Our target was glutamate-ammonia-ligase adenylyltransferase from Pseudomonadota, the enzyme that tunes glutamine synthetase by attaching and removing AMP. The chain we used may be only one domain of it.

Target sequence: MIAHPEWLTELESQPPQADEWQHYAAWLQEALCNVSDEAGLMRELRLFRRRIMVRIAWAQTLALVTEESILQQLSYLAETLIVAARDWLYDACCREWERRAMRRAKRNRC

The binder was a nanobody, a single antibody domain that reaches its target mainly through three loops, CDR1, CDR2 and CDR3.

Starting binder sequence: EVQLVESGGGLVQAGGSLRLFCAASGFTVGNALMAWLRQAPGKRREWVALISSNGSTVYADSVKDRFTISRDNAKNTVSLQMNSLKPEDTAIYFCARHRHMLYDLWGQGTQVTVSS

Predicted starting complex, target first:
Amino acid sequence: MIAHPEWLTELESQPPQADEWQHYAAWLQEALCNVSDEAGLMRELRLFRRRIMVRIAWAQTLALVTEESILQQLSYLAETLIVAARDWLYDACCREWERRAMRRAKRNRC
Amino acid sequence: EVQLVESGGGLVQAGGSLRLFCAASGFTVGNALMAWLRQAPGKRREWVALISSNGSTVYADSVKDRFTISRDNAKNTVSLQMNSLKPEDTAIYFCARHRHMLYDLWGQGTQVTVSS
């Protein structure tokens, strides 16, 4: 059973292409743009992984792509998820350090 | 209401250049994942180029190094510079917005015809 029945409609109207792995970073960046905390990050990463895995399975089952392409897509998906998590967490850490520094500067001036 | 309107299509000889424009209304292109796609007669619509909100771009292998997607946030437009055009580039070109794993907003398309 599919928890997201709308994903089947999406796959039928806009089926996967062999080179779409090149889009993963841009797609994931879009999905993460409204994420404000680490719990939201983990939810969106898990959802994205599952959504891409469904697209890969669809393409494999319907023979839309070669098996070599499938292996490449799985590798790029894993890399994309890791890089996105690293970058998001790094930016969150930088903003937290800046926020702490600004609060200390405010207090010291008084 | 949100909409996309393409322009700049036409007839051009092989080896020539053409620039397509996409004007957006109802949303800010700088905050969106925007794309150009094309559909040749008898073929499926295929993506050509993407530009993300941070300015990163991705190109289909068939157009890499010949086409350039760009964005003008002041005019709220996305453009596609097409150089070294080939007859196989003949298609209807669509501007689209990508959200939630699909293209959810489309223009009506602009015809590009490349003659030999």

Residues were numbered sequentially along each chain, so these are not standard antibody numbers. Every structure and every outcome I describe was computed, not measured: plausible predictions from a structural model that nobody has yet tested.

The site was mostly helical. It offered a greasy patch around the target's A26 and W27, with F48 and I52 nearby, and a polar, charged rim that included E10, Q14, Q22, H23, Q29, E30 and R51. In the starting model, the binder's L33 from CDR1 and M101 from CDR3 covered the greasy patch. L50, N54 and V58 from CDR2 lay along H23, Q29 and Q22. At the far end of CDR3, L102 and Y103 rested against E10 and Q14. Each design below made one replacement in the best binder so far, which I call the parent sequence.

## Design 1: L33P

We began in CDR1, with L33P. In the parent sequence, the leucine lay against the target's A26 and W27, greasy side chain on greasy surface.

Binding with L33P was predicted to worsen, and by a large margin, so L33 stayed. The model no longer placed the binder on the target with any confidence, which leaves no new contacts to read. Proline is also nonpolar, so lost greasiness is not the obvious culprit; its rigid ring may have disturbed the loop.

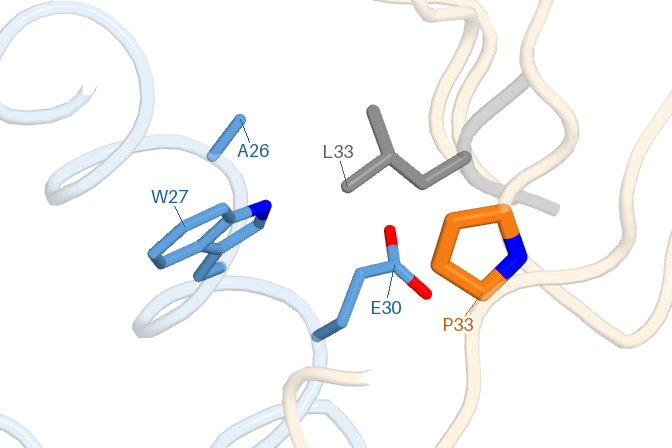
L33P in close-up, with the old side chain in gray, the new one in orange and the target's A26, W27 and E30 in blue. Only one of the repeated predictions is pictured each time, with dashes for its possible hydrogen bonds; the text goes by what most predictions agree on, which may be fewer bonds.

## Design 2: Y103Q

Next we moved to the end of CDR3, with Y103Q. The tyrosine's side chain rested on the target's Q14, and its backbone hydrogen-bonded to the same residue.

A note on this one: the Y103Q variant was predicted to bind the target about as tightly as the parent sequence. It was not adopted. Q103 itself made no lasting contact, and the binder settled in a different pose. That shift makes the result hard to interpret, because the tie does not show that glutamine can do tyrosine's job in the original arrangement.

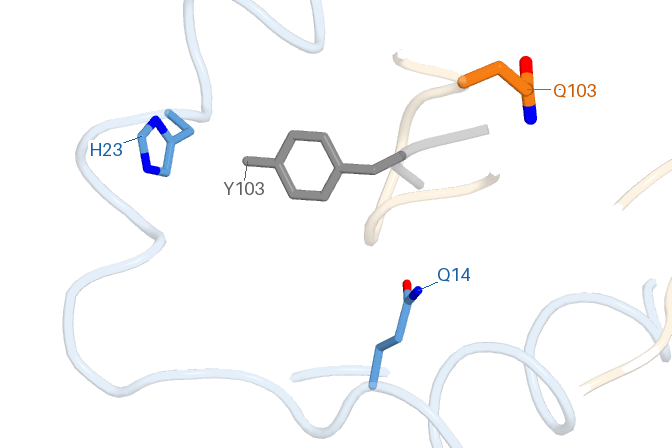
Y103Q in close-up, with the target's Q14 and H23.

## Design 3: H98D

H98 sat in CDR3, facing the target's W27 and E30. It hydrogen-bonded to both and also lay against the tryptophan. The replacement was H98D, which put an acidic side chain near an acidic target residue.

H98D on the target: a probable improvement, according to the model. The replacement was carried forward. D98 kept a hydrogen bond to W27 but gave up the one to E30. Elsewhere, the binder's Y103 gained a hydrogen bond to H23, while W47 lost its own to that residue. The contacts don't clearly explain the gain; perhaps a smaller polar side chain simply suited the spot better.

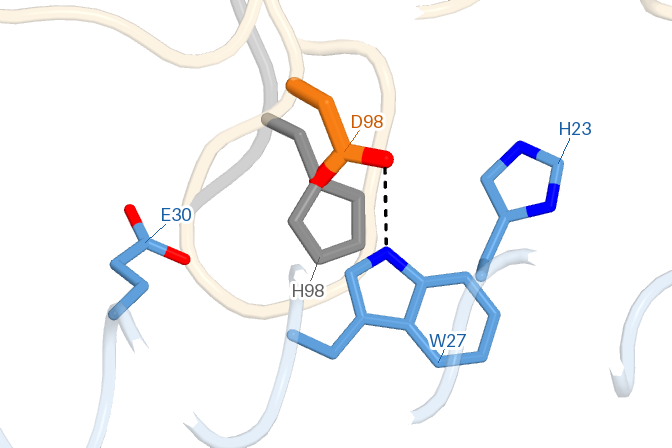
H98D in close-up, with the target's H23, W27 and E30.

## Design 4: Y103E

We returned to position 103 with D98 now in place, and tried Y103E. By this point the tyrosine touched Q14 through both backbone and side chain, and it also hydrogen-bonded to H23.

Of the two, the parent sequence was the predicted better binder of the target, and by a wide margin. Y103 was kept. The model found no reliable placement for the glutamate variant. Glutamate lacks tyrosine's aromatic ring, and losing that broad surface beside Q14 may have been part of the trouble.

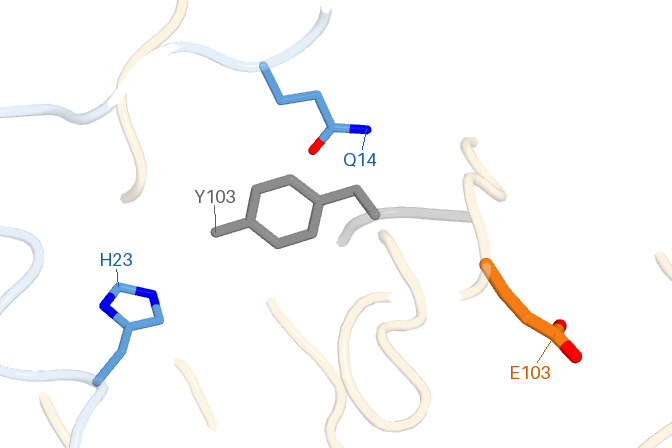
Y103E laid onto the earlier design's pose, with the target's Q14 and H23.

## Design 5: D98F

Then came D98F, at the CDR3 position already changed once. The aspartate's contribution was its hydrogen bond to the target's W27.

Against the parent sequence, the D98F variant lost on predicted affinity, again heavily, and D98 remained. No trustworthy pose came back. One might have hoped for ring-on-ring contact with W27, but phenylalanine's side chain cannot hydrogen-bond, and it is much bulkier than aspartate. Either difference could have mattered.

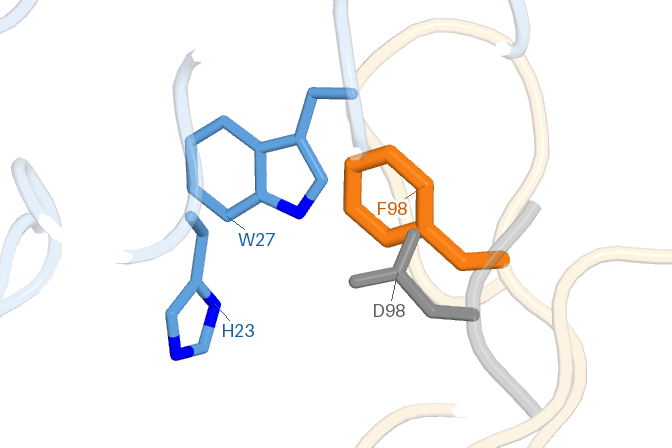
D98F in close-up, with the target's H23 and W27.

## Design 6: S53I

In CDR2, S53 made only a glancing contact with the target's Q29. The replacement was S53I, a small polar side chain exchanged for a larger, greasy one.

Seemingly, the S53I variant's affinity for the target was higher than the parent sequence's, as far as the model could tell. It became the new parent sequence. I53 now lay against E30, presumably using the carbon-rich part of that side chain, and its extra nonpolar surface probably helped. Around it, L33 regained contact with W27, and S52 settled against A26.

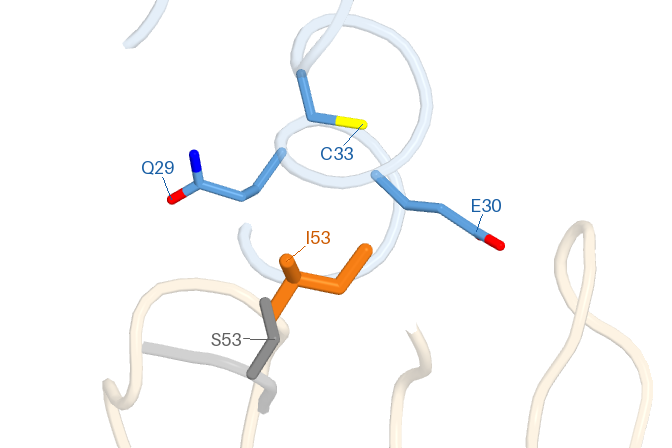
S53I in close-up, with the target's Q29, E30 and C33.

## Design 7: R99E

R99, in CDR3, lay close to the target's E30 but touched it only lightly. R99E reversed the charge at that position.

Binding with R99E was predicted to worsen badly, so the arginine stayed. The model lost confidence in how the two proteins fitted together. A light contact can still matter when charge is involved: arginine is positive and E30 negative, whereas a glutamate there would probably be repelled.

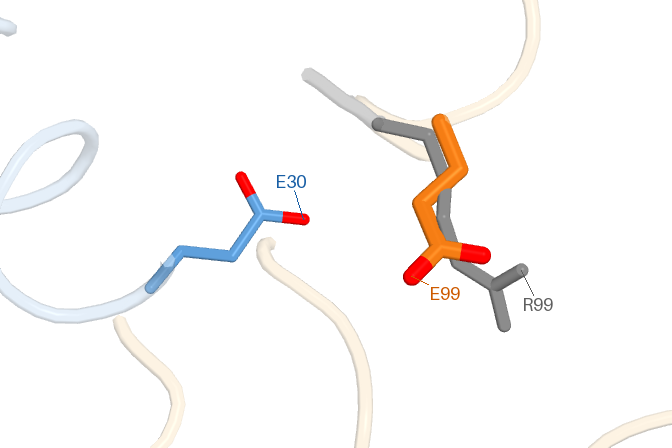
R99E laid onto the earlier design's pose, with the target's E30.

## Design 8: S52Q

S52 was the CDR2 serine next to I53, and it rested on the target's A26. S52Q kept the position polar but made the side chain considerably longer.

The note here: the S52Q variant was predicted to bind the target far less tightly than the parent sequence. S52 was retained. Q52 still met A26, but its neighbors paid for it: I53 came away from E30, and N54 came away from Q29. The longer side chain probably crowded the loop.

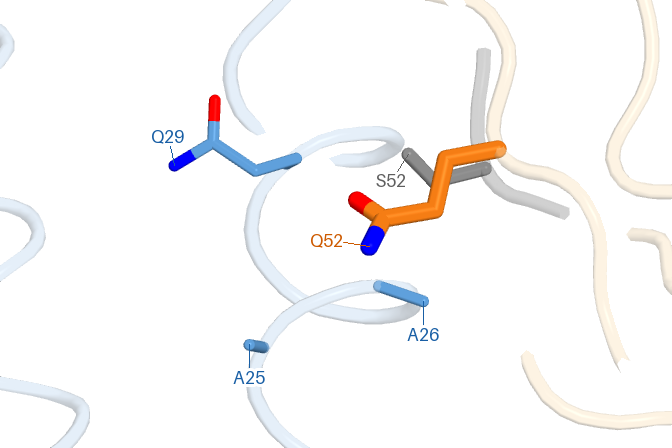
S52Q in close-up, with the target's A25, A26 and Q29.

## Design 9: L33I

We went back to CDR1 for L33I. In the current parent sequence, L33 lay against A26, W27 and E30 of the target. Isoleucine has the same number of carbons as leucine, but it branches closer to the backbone.

L33I on the target: a probable improvement in the model's view. I33 was carried forward. It touched the same three residues, so the contact list does not explain the gain. A slightly better fit of the branched side chain is a reasonable guess, and no more than that.

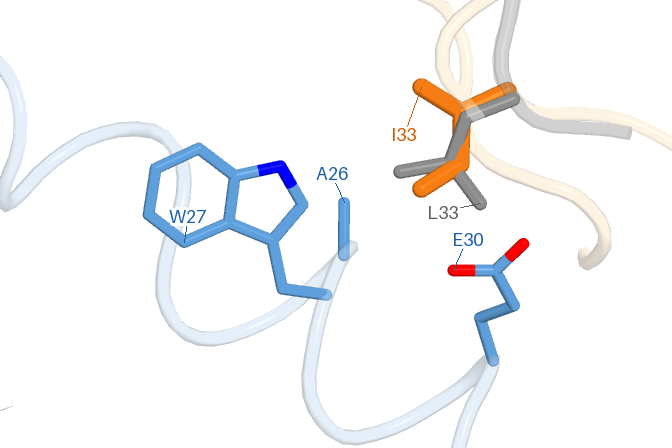
L33I in close-up, with the target's A26, W27 and E30.

## Design 10: L50D

L50, at the start of CDR2, covered the target's H23 and A26. L50D exchanged that greasy side chain for a charged one.

Of the two, the parent sequence was the predicted better binder, by a plain margin, and L50 stayed. D50 did form a hydrogen bond to H23, but its contact with A26 was gone. The new polar bond probably did not repay the lost nonpolar packing.

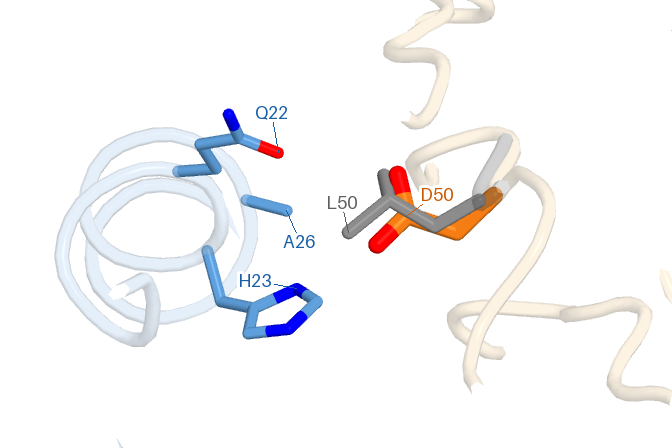
L50D in close-up, with the target's Q22, H23 and A26.

## Design 11: L102D

L102, near the end of CDR3, lay over the target's E10 and Q14. Here the replacement was L102D.

Against the parent sequence, the L102D variant lost on predicted affinity, and the leucine was kept. There were gains to weigh: D102 hydrogen-bonded to S13, M101 reached R55, and Y103 lay against Q14. They were evidently not enough. Aspartate gave up the leucine's greasy surface and brought a negative charge into an area that already held E10.

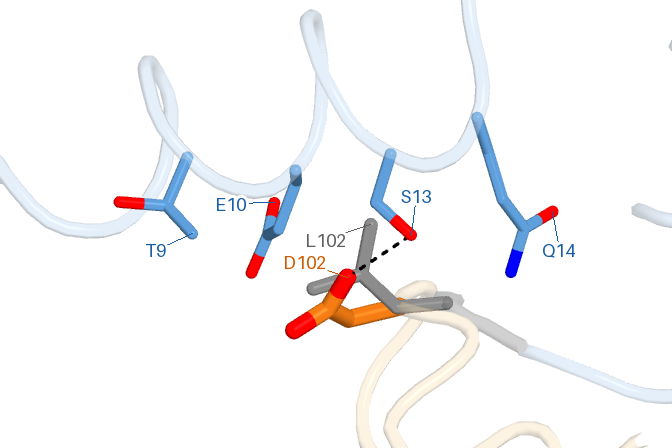
L102D in close-up, with the target's T9, E10, S13 and Q14.

## Design 12: S52H

Position 52 came up again, this time as S52H. The serine was still sitting on the target's A26.

Seemingly, the S52H variant's affinity for the target was much lower than the parent sequence's, by the model's reckoning. S52 held its place. No dependable pose emerged, so there were no contacts to compare. Histidine, like glutamine, is much larger than serine, and size is the simplest explanation that covers both.

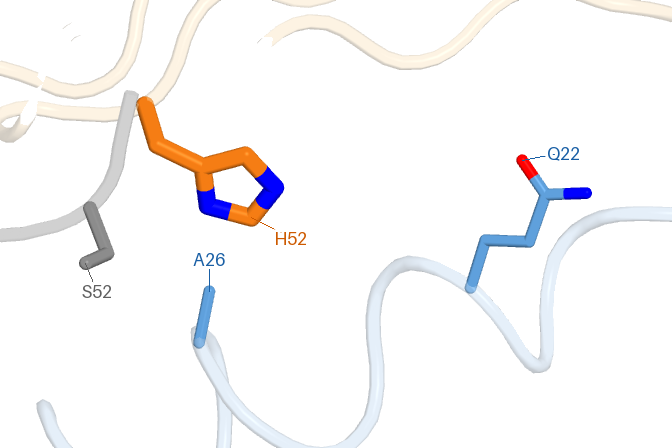
S52H in close-up, with the target's Q22 and A26.

## Design 13: Y103S

Y103S took position 103 down to a very small side chain. The tyrosine was hydrogen-bonding to Q14 through its backbone and also to H23.

Binding with Y103S was predicted to worsen, once more by a large margin, and Y103 remained. The model could not settle on a placement. Serine keeps a hydroxyl group but has none of the aromatic bulk, which suggests that a hydroxyl alone was not enough here.

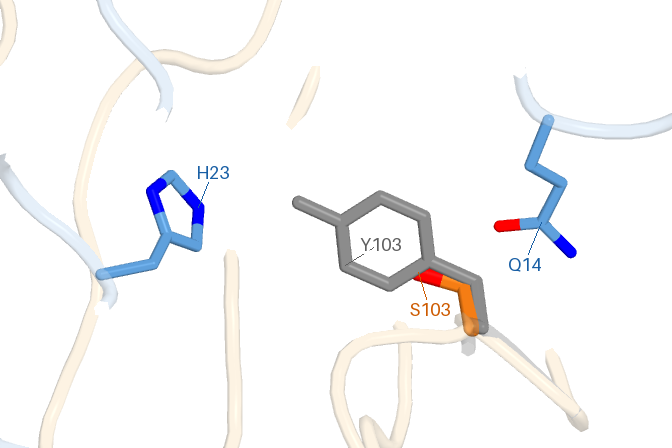
Y103S laid onto the earlier design's pose, with the target's Q14 and H23.

## Design 14: N54Y

N54, in CDR2, rested against the target's Q29. N54Y offered a much larger, aromatic side chain in its place.

The entry for this one: the N54Y variant was predicted to bind the target about as tightly as the parent sequence. N54 was kept. Y54 also lay against Q29, and S52 picked up a hydrogen bond to that residue, but I53 lost its contact with E30. Gains and losses may simply have canceled out.

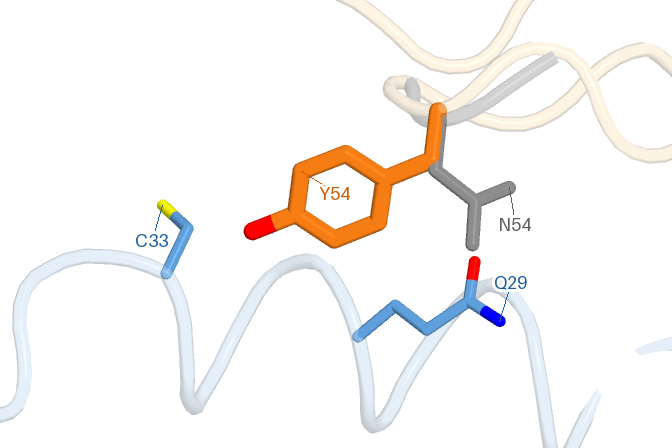
N54Y in close-up, with the target's Q29 and C33.

## Design 15: I53F

Next door, I53 was lying against the target's E30. I53F kept the position greasy but introduced a flat aromatic ring.

I53F on the target: a probable impairment, according to the prediction, so the isoleucine stayed. F53 actually touched more, reaching both Q29 and E30, while S52 and N54 each hydrogen-bonded to Q29. But S52 lost its contact with A26. The bulkier ring may have pushed the loop out of a better fit, a reminder that more contacts need not mean tighter predicted binding.

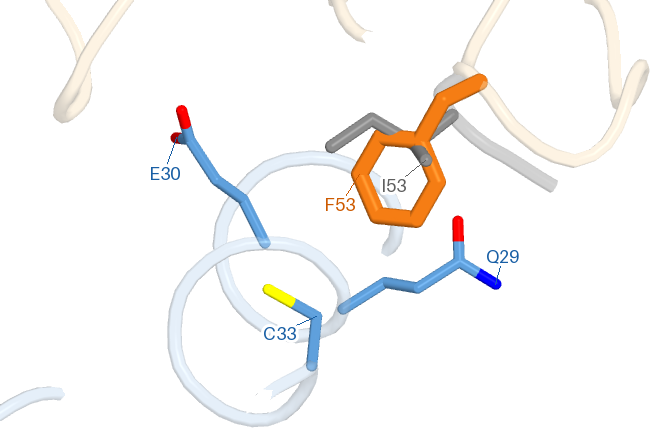
I53F in close-up, with the target's Q29, E30 and C33.

## Design 16: M101K

M101, in CDR3, reached into the greasy part of the site and lay against the target's W27, R51 and I52. M101K put a positive charge on a side chain of similar length.

Of the two, the parent sequence was the better binder by far, the model predicted, and M101 was retained. The variant had no convincing pose. Lysine's charge is poorly suited to nonpolar surroundings, and R51, also positive, would probably repel it.

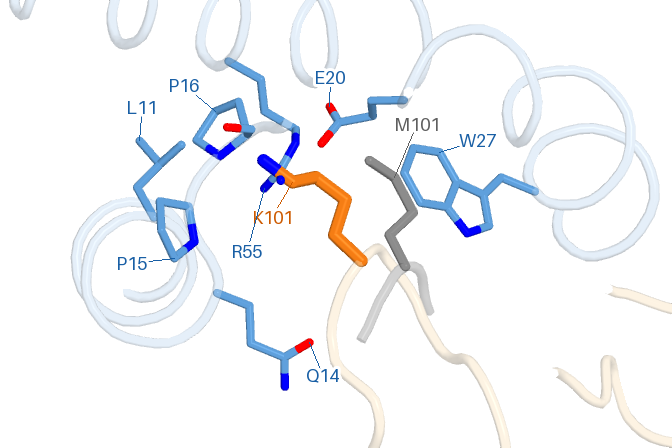
M101K laid onto the earlier design's pose, with the target's L11, Q14, P15, P16, E20, W27 and R55.

## Design 17: D98S

Position 98 came up again with D98S. The aspartate hydrogen-bonded to the target's W27, but its negative charge lay close to that of E30. Serine is smaller and uncharged.

Against the parent sequence, the D98S variant tied on predicted affinity, and D98 was kept. S98 preserved the hydrogen bond to W27. The negative charge therefore seems not to be essential here; a small polar side chain may be what counts.

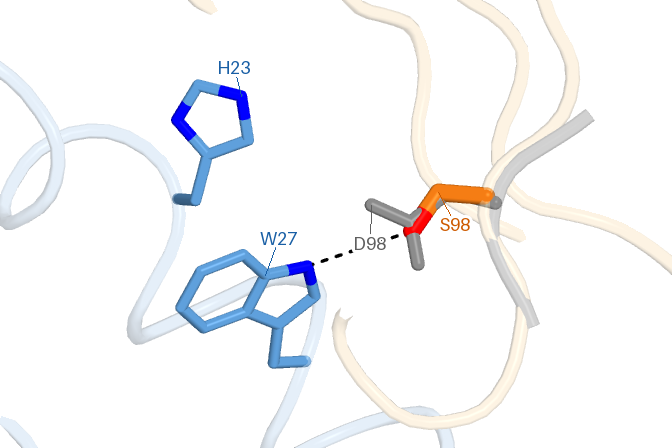
D98S in close-up, with the target's H23 and W27.

## The final sequence

The overall best carried three replacements, H98D + S53I + L33I, and was predicted to bind far better than the starting binder.

Final binder sequence: EVQLVESGGGLVQAGGSLRLFCAASGFTVGNAIMAWLRQAPGKRREWVALISINGSTVYADSVKDRFTISRDNAKNTVSLQMNSLKPEDTAIYFCARDRHMLYDLWGQGTQVTVSS

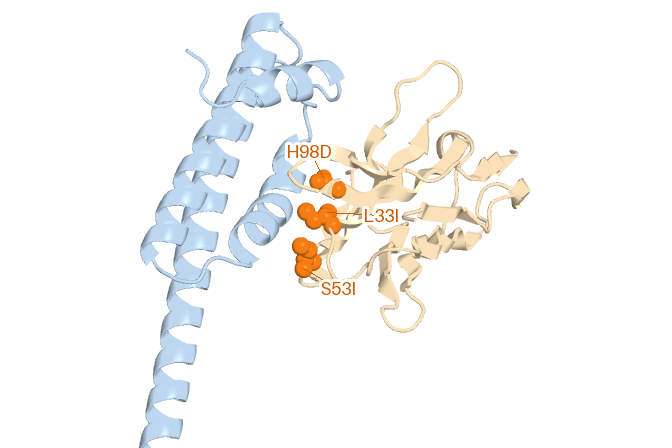
The whole final complex, with the target in pale blue, the binder in pale orange and the side chains that differ from the start as orange spheres.

## What this target wants from a binder

The predictions favor a greasy center with a carefully chosen polar edge. For the target's A26 and W27, they favor a branched nonpolar side chain at position 33, with isoleucine ahead of leucine and proline to be avoided. M101 belongs to the same center, beside W27, R51 and I52, and a positive charge there looks costly. L50 over H23 and A26, and L102 over E10 and Q14, should also stay nonpolar, since aspartate lost ground at both even while forming a new hydrogen bond.

In CDR2, the predictions favor isoleucine at 53, beside E30, over both serine and phenylalanine. Position 52 should stay small against A26, as both larger replacements failed badly in the model. Position 54, beside Q29, looks more forgiving: asparagine and tyrosine came out level.

In CDR3, position 98 favors a small polar side chain that hydrogen-bonds to W27. Aspartate and serine tied, aspartate beat histidine, and phenylalanine fared far worse. R99 should keep its positive charge near E30, or at least not become acidic. Tyrosine is the safest choice at 103, by Q14 and H23. Glutamate and serine did far worse there, while glutamine's tie came in an earlier parent sequence and a different pose, so it remains an open question.